# Side-chain swaps in a minibinder against a Ferroglobus ArsR regulator

The starting design was a helical minibinder of 84 residues, modelled against an ArsR-family transcriptional regulator from Ferroglobus.

Target sequence: MLALEKCEPLKIVSRKGVYEILQAMKYEGKKFSELMFITKLNPGILDRHLKALMKSKLVEKDGGIYRLTEKGKKAVELLEQLVKALN

Starting binder: NEYYNFFPEDQIDVIKFDYQVIQKLPPLRGISEEKFFKFYYKKAKKFTSDGDLDDAQREEIFKEFFKEYGGSEKDFKEFMKALQ

Binder helix 2 lay across the target, with D10, D13 and V14 against target F32, and F17 against target N42 and P43. Elsewhere, binder D52 and D55 formed salt bridges with target K51 and R48, respectively. Every structure and binding outcome here was predicted, and none was measured.

## Design 1: F17→T and Q84→D

Once F17→T and Q84→D were introduced, the predicted interaction weakened. The swaps removed a ring that rested on target N42 and P43, and a terminal glutamine that hydrogen-bonded to target R48. No reliable pose emerged, and this pair alone could not separate their effects.

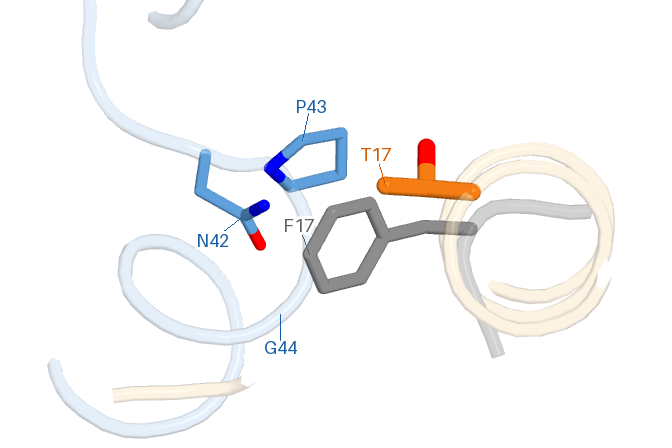
Binder F17→T near target N42, P43 and G44, with the old side chain gray, the new one orange and target residues blue. These views use one predicted model apiece and draw its polar contacts as dashes; the text goes by what most predictions agree on, which may be fewer bonds.

## Design 2: F17→T

The predicted affinity of the F17→T variant came out behind the running best, still the starting design. This swap alone was enough to leave the binder's placement uncertain. Aromatic rings often stack well against proline, and threonine was probably too short to cover target P43.

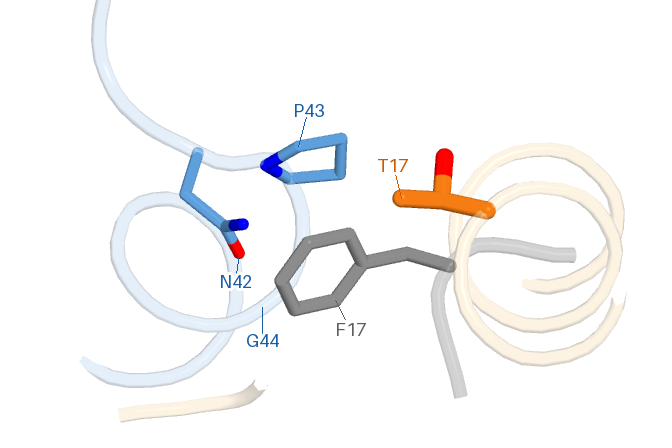
Binder F17→T beside target N42, P43 and G44.

## Design 3: F17→I

With F17→I, modelled binding weakened. Isoleucine kept the position hydrophobic, yet gave no dependable pose. This suggested that the patch at target N42 and P43 needed the breadth of a flat ring as well as a nonpolar surface.

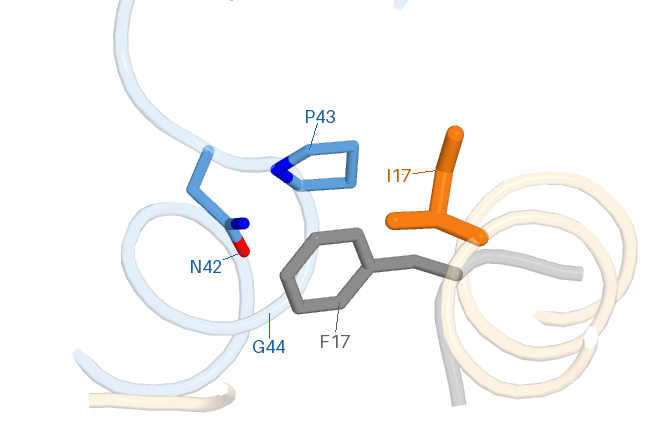
Binder F17→I beside target N42, P43 and G44.

## Design 4: F17→T and D55→W

The binder with F17→T and D55→W was a weaker predicted hit than the running best. Tryptophan removed the charge on binder helix 4 that had paired with target R48, and the complex could not be modelled with confidence. Since F17→T had already hurt alone, the cost of D55→W remained unknown.

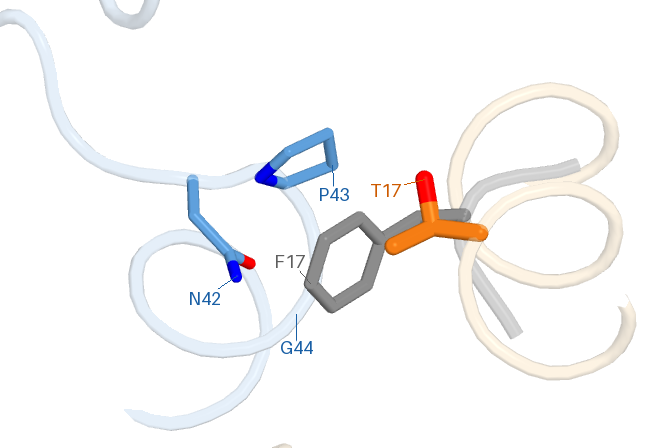
The binder's F17→T swap with target N42, P43 and G44.

## Design 5: D13→M

The D13→M variant's computed grip on the target was tighter than before. Aspartate had touched target F32, whereas methionine reached both F32 and S33. A flexible nonpolar chain plausibly suited that aromatic surface better than a carboxylate, which is costly to strip of water. Target K51 also gained a hydrogen bond with binder Q11 and lost its salt bridge to binder D52. M13 was carried forward.

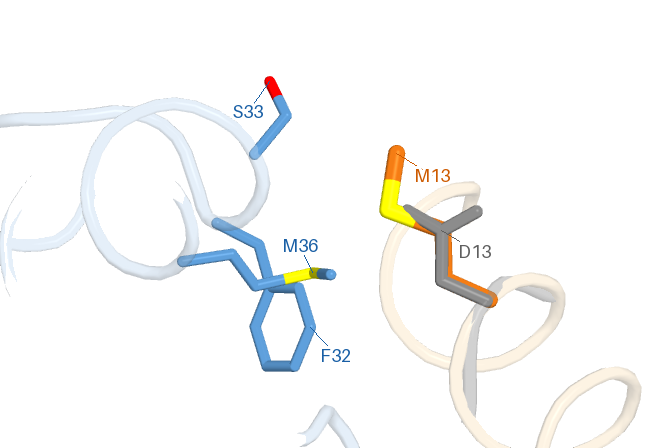
Binder D13→M beside target F32, S33 and M36.

## Design 6: D10→R and F17→D

The pair D10→R and F17→D was predicted to underperform the running best by a wide margin. Binder D10 had made a salt bridge to target K61 and a hydrogen bond to target Y66. Arginine may have repelled that lysine, while aspartate at 17 replaced the ring with a charge. Without a trustworthy pose, both explanations stayed tentative.

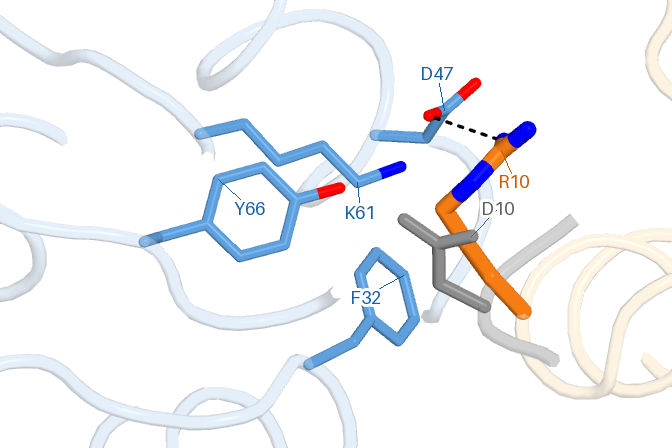
Binder D10→R among target F32, D47, K61 and Y66.

## Design 7: D10→A and F17→Y

Once D10→A and F17→Y were made, the modelled interaction weakened. Alanine still touched target F32 but gave up the polar links to K61 and Y66. Tyrosine stayed on target N42 and P43, though it lost a contact with G44 seen in the running best. The missing polar links were a plausible cause, but neither swap was tested alone.

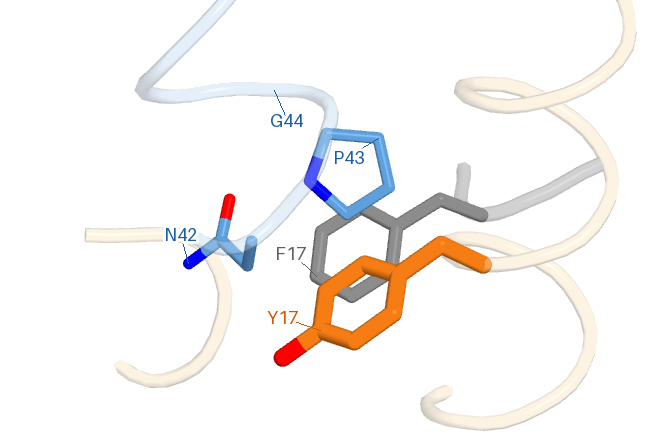
Binder F17→Y beside target N42, P43 and G44.

## Design 8: L83→F

Set against the running best, the predicted affinity of the L83→F variant came out about even. Leucine, on binder helix 5, had only grazed target G44, I45 and R48. Phenylalanine settled against G44, and its backbone hydrogen-bonded to R48. These closer contacts brought no clear benefit, and leucine stayed.

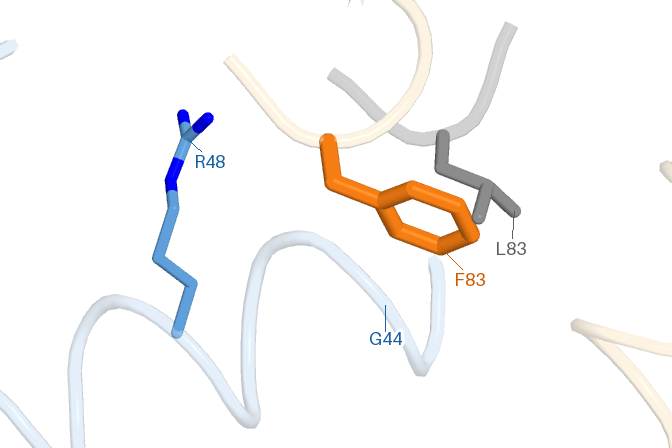
Binder L83→F beside target G44 and R48.

## Design 9: L53→T

With L53→T, predicted binding held roughly steady. This binder loop residue hydrogen-bonded to target K51 through its backbone, which threonine also did. Binder D52 regained its salt bridge to that lysine without evident profit, and the swap was not kept.

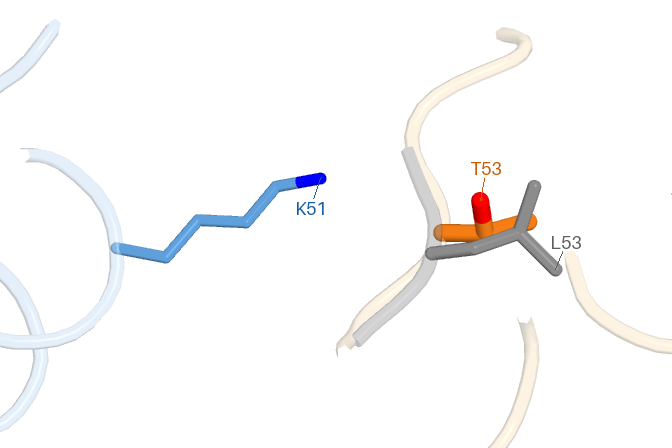
Binder L53→T beside target K51.

## Design 10: D10→N and L83→T

The binder carrying D10→N and L83→T was a stronger predicted hit than the running best. Asparagine stayed against target F32, trading the K61 salt bridge and Y66 hydrogen bond for hydrogen bonds to target D47 and K61. An amide can both donate and accept, which probably suited a site between an acid and a base.

Binder E9 also gained hydrogen bonds to target S33 and the F32 backbone, although binder M13 and V14 lost some packing nearby. Binder T83 merely brushed target N42 and G44. Both swaps were carried forward, their separate contributions unresolved by this comparison.

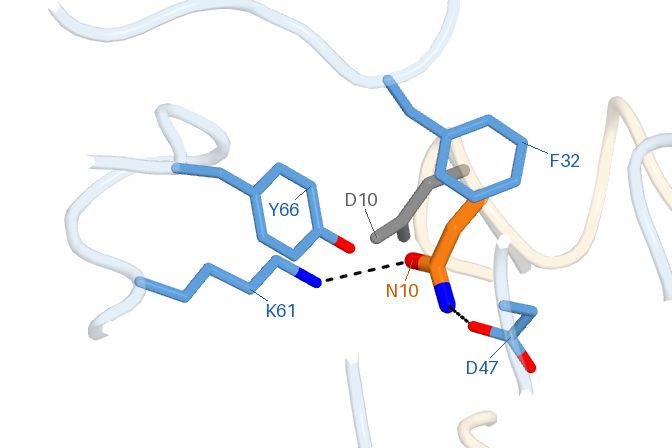
Binder D10→N among target F32, D47, K61 and Y66.

## Design 11: D55→E and A82→I

After D55→E and A82→I, the modelled grip was neither clearly tighter nor looser. Glutamate preserved the salt bridge to target R48, and binder position 82 kept its backbone hydrogen bond to target N42. Binder Q84 let go of target R48 at no apparent net cost. Neither swap was retained.

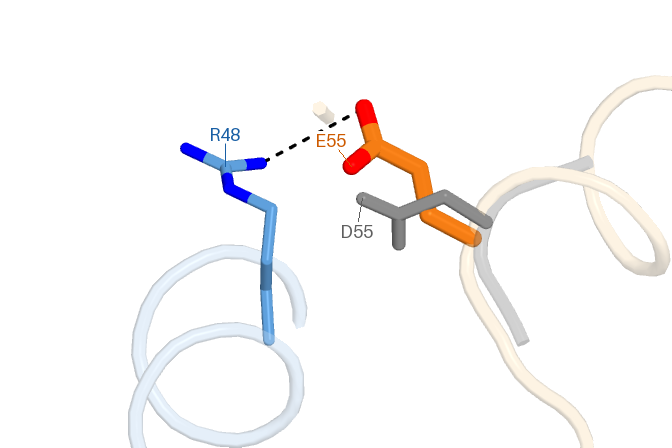
Binder D55→E beside target R48.

## Design 12: L53→Y

The L53→Y variant underperformed the running best in predicted binding. Its backbone still held target K51, and binder V14 gained contact with target D47. However, hydrogen bonds from binder E9 to the target F32 backbone and from binder A82 to target N42 disappeared. The bulky ring may have shifted how the binder sat.

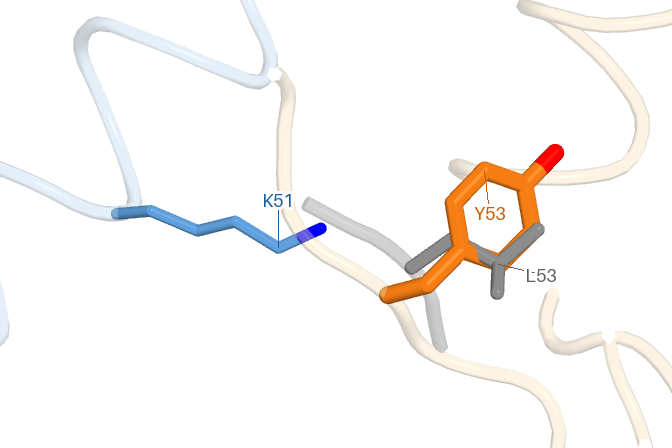
Binder L53→Y beside target K51.

## Design 13: N10→E and F17→V

Once N10→E and F17→V were introduced, the predicted interaction weakened sharply. Glutamate placed a negative charge where asparagine had bonded to target D47, and valine removed the ring over target P43. Either could have been damaging, but there was no credible pose to inspect.

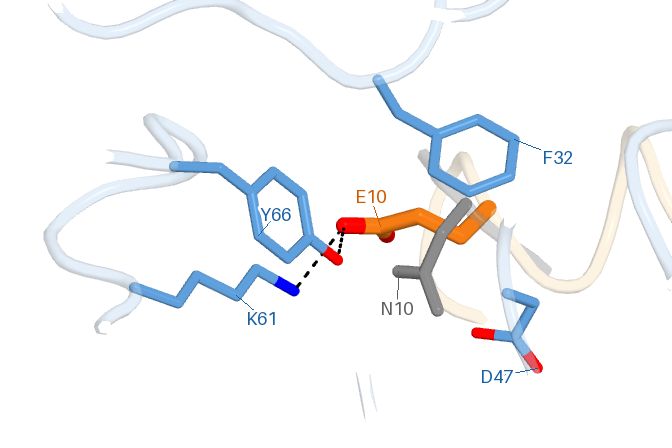
Binder N10→E among target F32, D47, K61 and Y66.

## Design 14: E9→M and N10→I

The computed affinity of the variant with E9→M and N10→I fell far behind the running best. Neither nonpolar side chain could reproduce the old hydrogen bonds to target S33, D47, K61 and the F32 backbone. That loss probably mattered, although the new placement was too uncertain to confirm it.

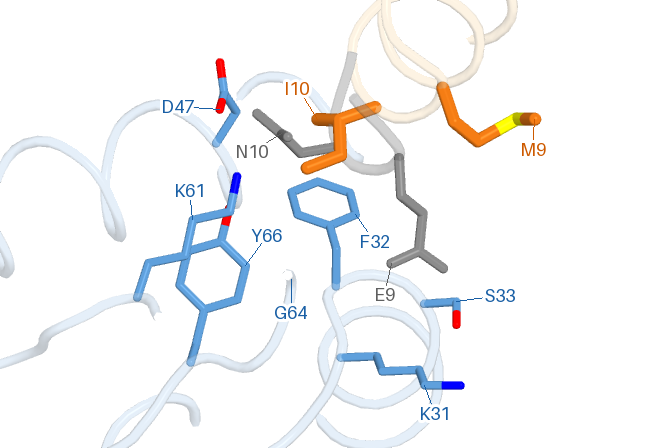
Binder N10→I and E9→M amid target residues including F32, S33, D47 and K61.

## Design 15: N10→F and T83→N

With N10→F and T83→N, predicted binding weakened greatly. Phenylalanine brought bulk but no hydrogen-bonding group for target D47 and K61. Binder T83 had hardly met the target, making position 10 the likelier culprit, though no reliable pose supported that inference.

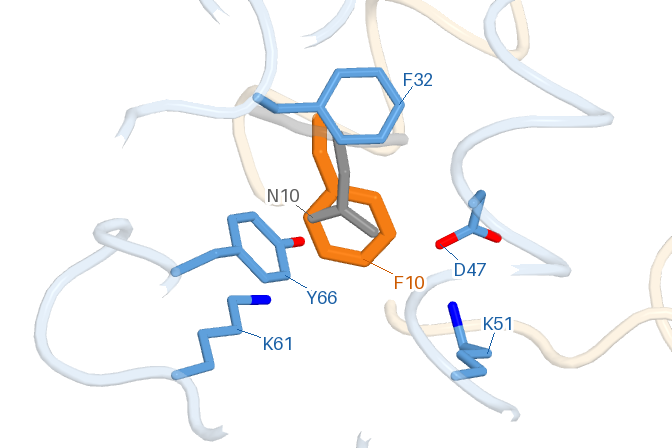
Binder N10→F among target F32, D47, K51, K61 and Y66.

## Design 16: N10→S and R29→K

The binder with N10→S and R29→K was a far weaker predicted hit than the running best. Serine touched target F32 but seemed too short to link D47 and K61, and binder E9 lost its hydrogen bonds too. Binder loop position 29 had no lasting target contact before or after, so suspicion fell mainly on serine.

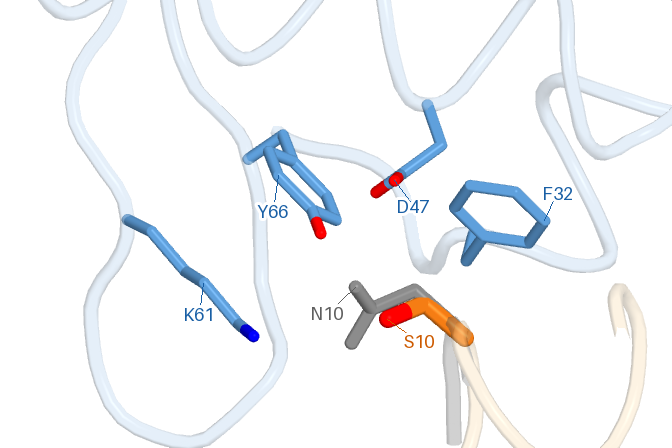
Binder N10→S among target F32, D47, K61 and Y66.

## Design 17: N10→D

The N10→D variant's predicted grip was far looser than before. Aspartate recovered its salt bridge to target K61 and hydrogen bond to Y66, but lost the bond to target D47, while binder E9 released target F32 and S33. Repulsion from D47 may have outweighed the restored salt bridge. Because binder T83 stayed in place, this reversal isolated the value of asparagine.

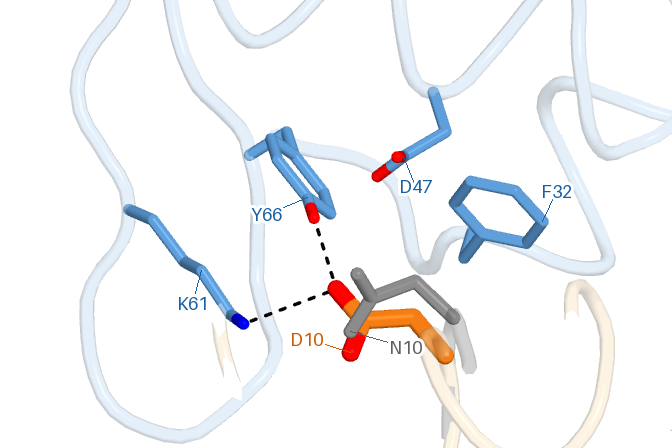
Binder N10→D among target F32, D47, K61 and Y66.

## Design 18: M13→A

The M13→A variant roughly matched the running best in modelled binding. Methionine had lain against target F32 and M36, whereas alanine touched F32 and P43. The earlier gain at binder position 13 may therefore have owed more to removing aspartate than to methionine's length. M13 stayed.

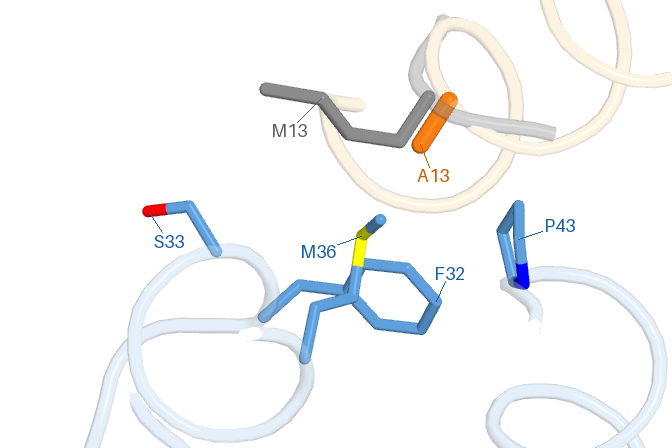
Binder M13→A beside target F32, S33, M36 and P43.

## Design 19: F62→M

Once F62→M was introduced, the predicted interaction strengthened. Neither side chain, on binder helix 4, made persistent contact with the target, and binder Q11 lost its hydrogen bond to target D47. The contacts did not explain the gain. The swap was kept.

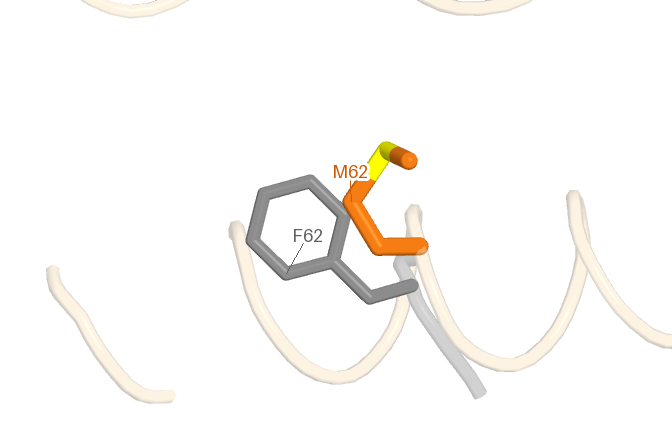
Binder F62→M, with no target residue near enough to be drawn.

## The overall best design

Design 19 was the best overall. It carried D10→N, D13→M, F62→M and L83→T, had a confidently modelled interface, and was predicted to bind far better than the start.

Final binder: NEYYNFFPENQIMVIKFDYQVIQKLPPLRGISEEKFFKFYYKKAKKFTSDGDLDDAQREEIMKEFFKEYGGSEKDFKEFMKATQ

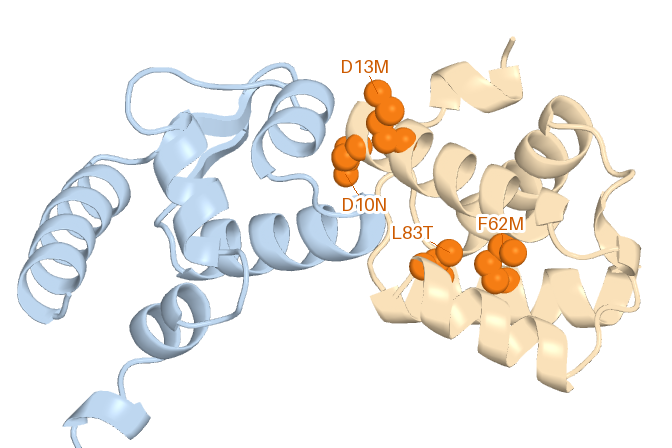
The final complex, with the target pale blue, the binder pale orange and side chains that differ from the start as orange spheres.

## What this target wants from a binder

The predictions favored an interface carried by binder helix 2. Position 10 did best as asparagine, linking target D47 and K61, accompanied by binder E9 bonding to target S33 and the F32 backbone. Binder position 17 favored phenylalanine over target N42 and P43. At binder position 13, beside target F32, nonpolar methionine and alanine served about equally.

Around this core, the favored models kept an acid at binder position 55 facing target R48, a backbone bond from binder position 53 to target K51, and, in the final design, a salt bridge from binder R58 to target D47. Away from the contact surface, methionine was preferred to phenylalanine at binder position 62.

The predictions argued against aspartate at binder positions 10 and 13, threonine or isoleucine at 17, and tyrosine at 53. The other replacements tried at 10 and 17 also fared poorly, but always alongside a second swap, so the case for avoiding each was less direct.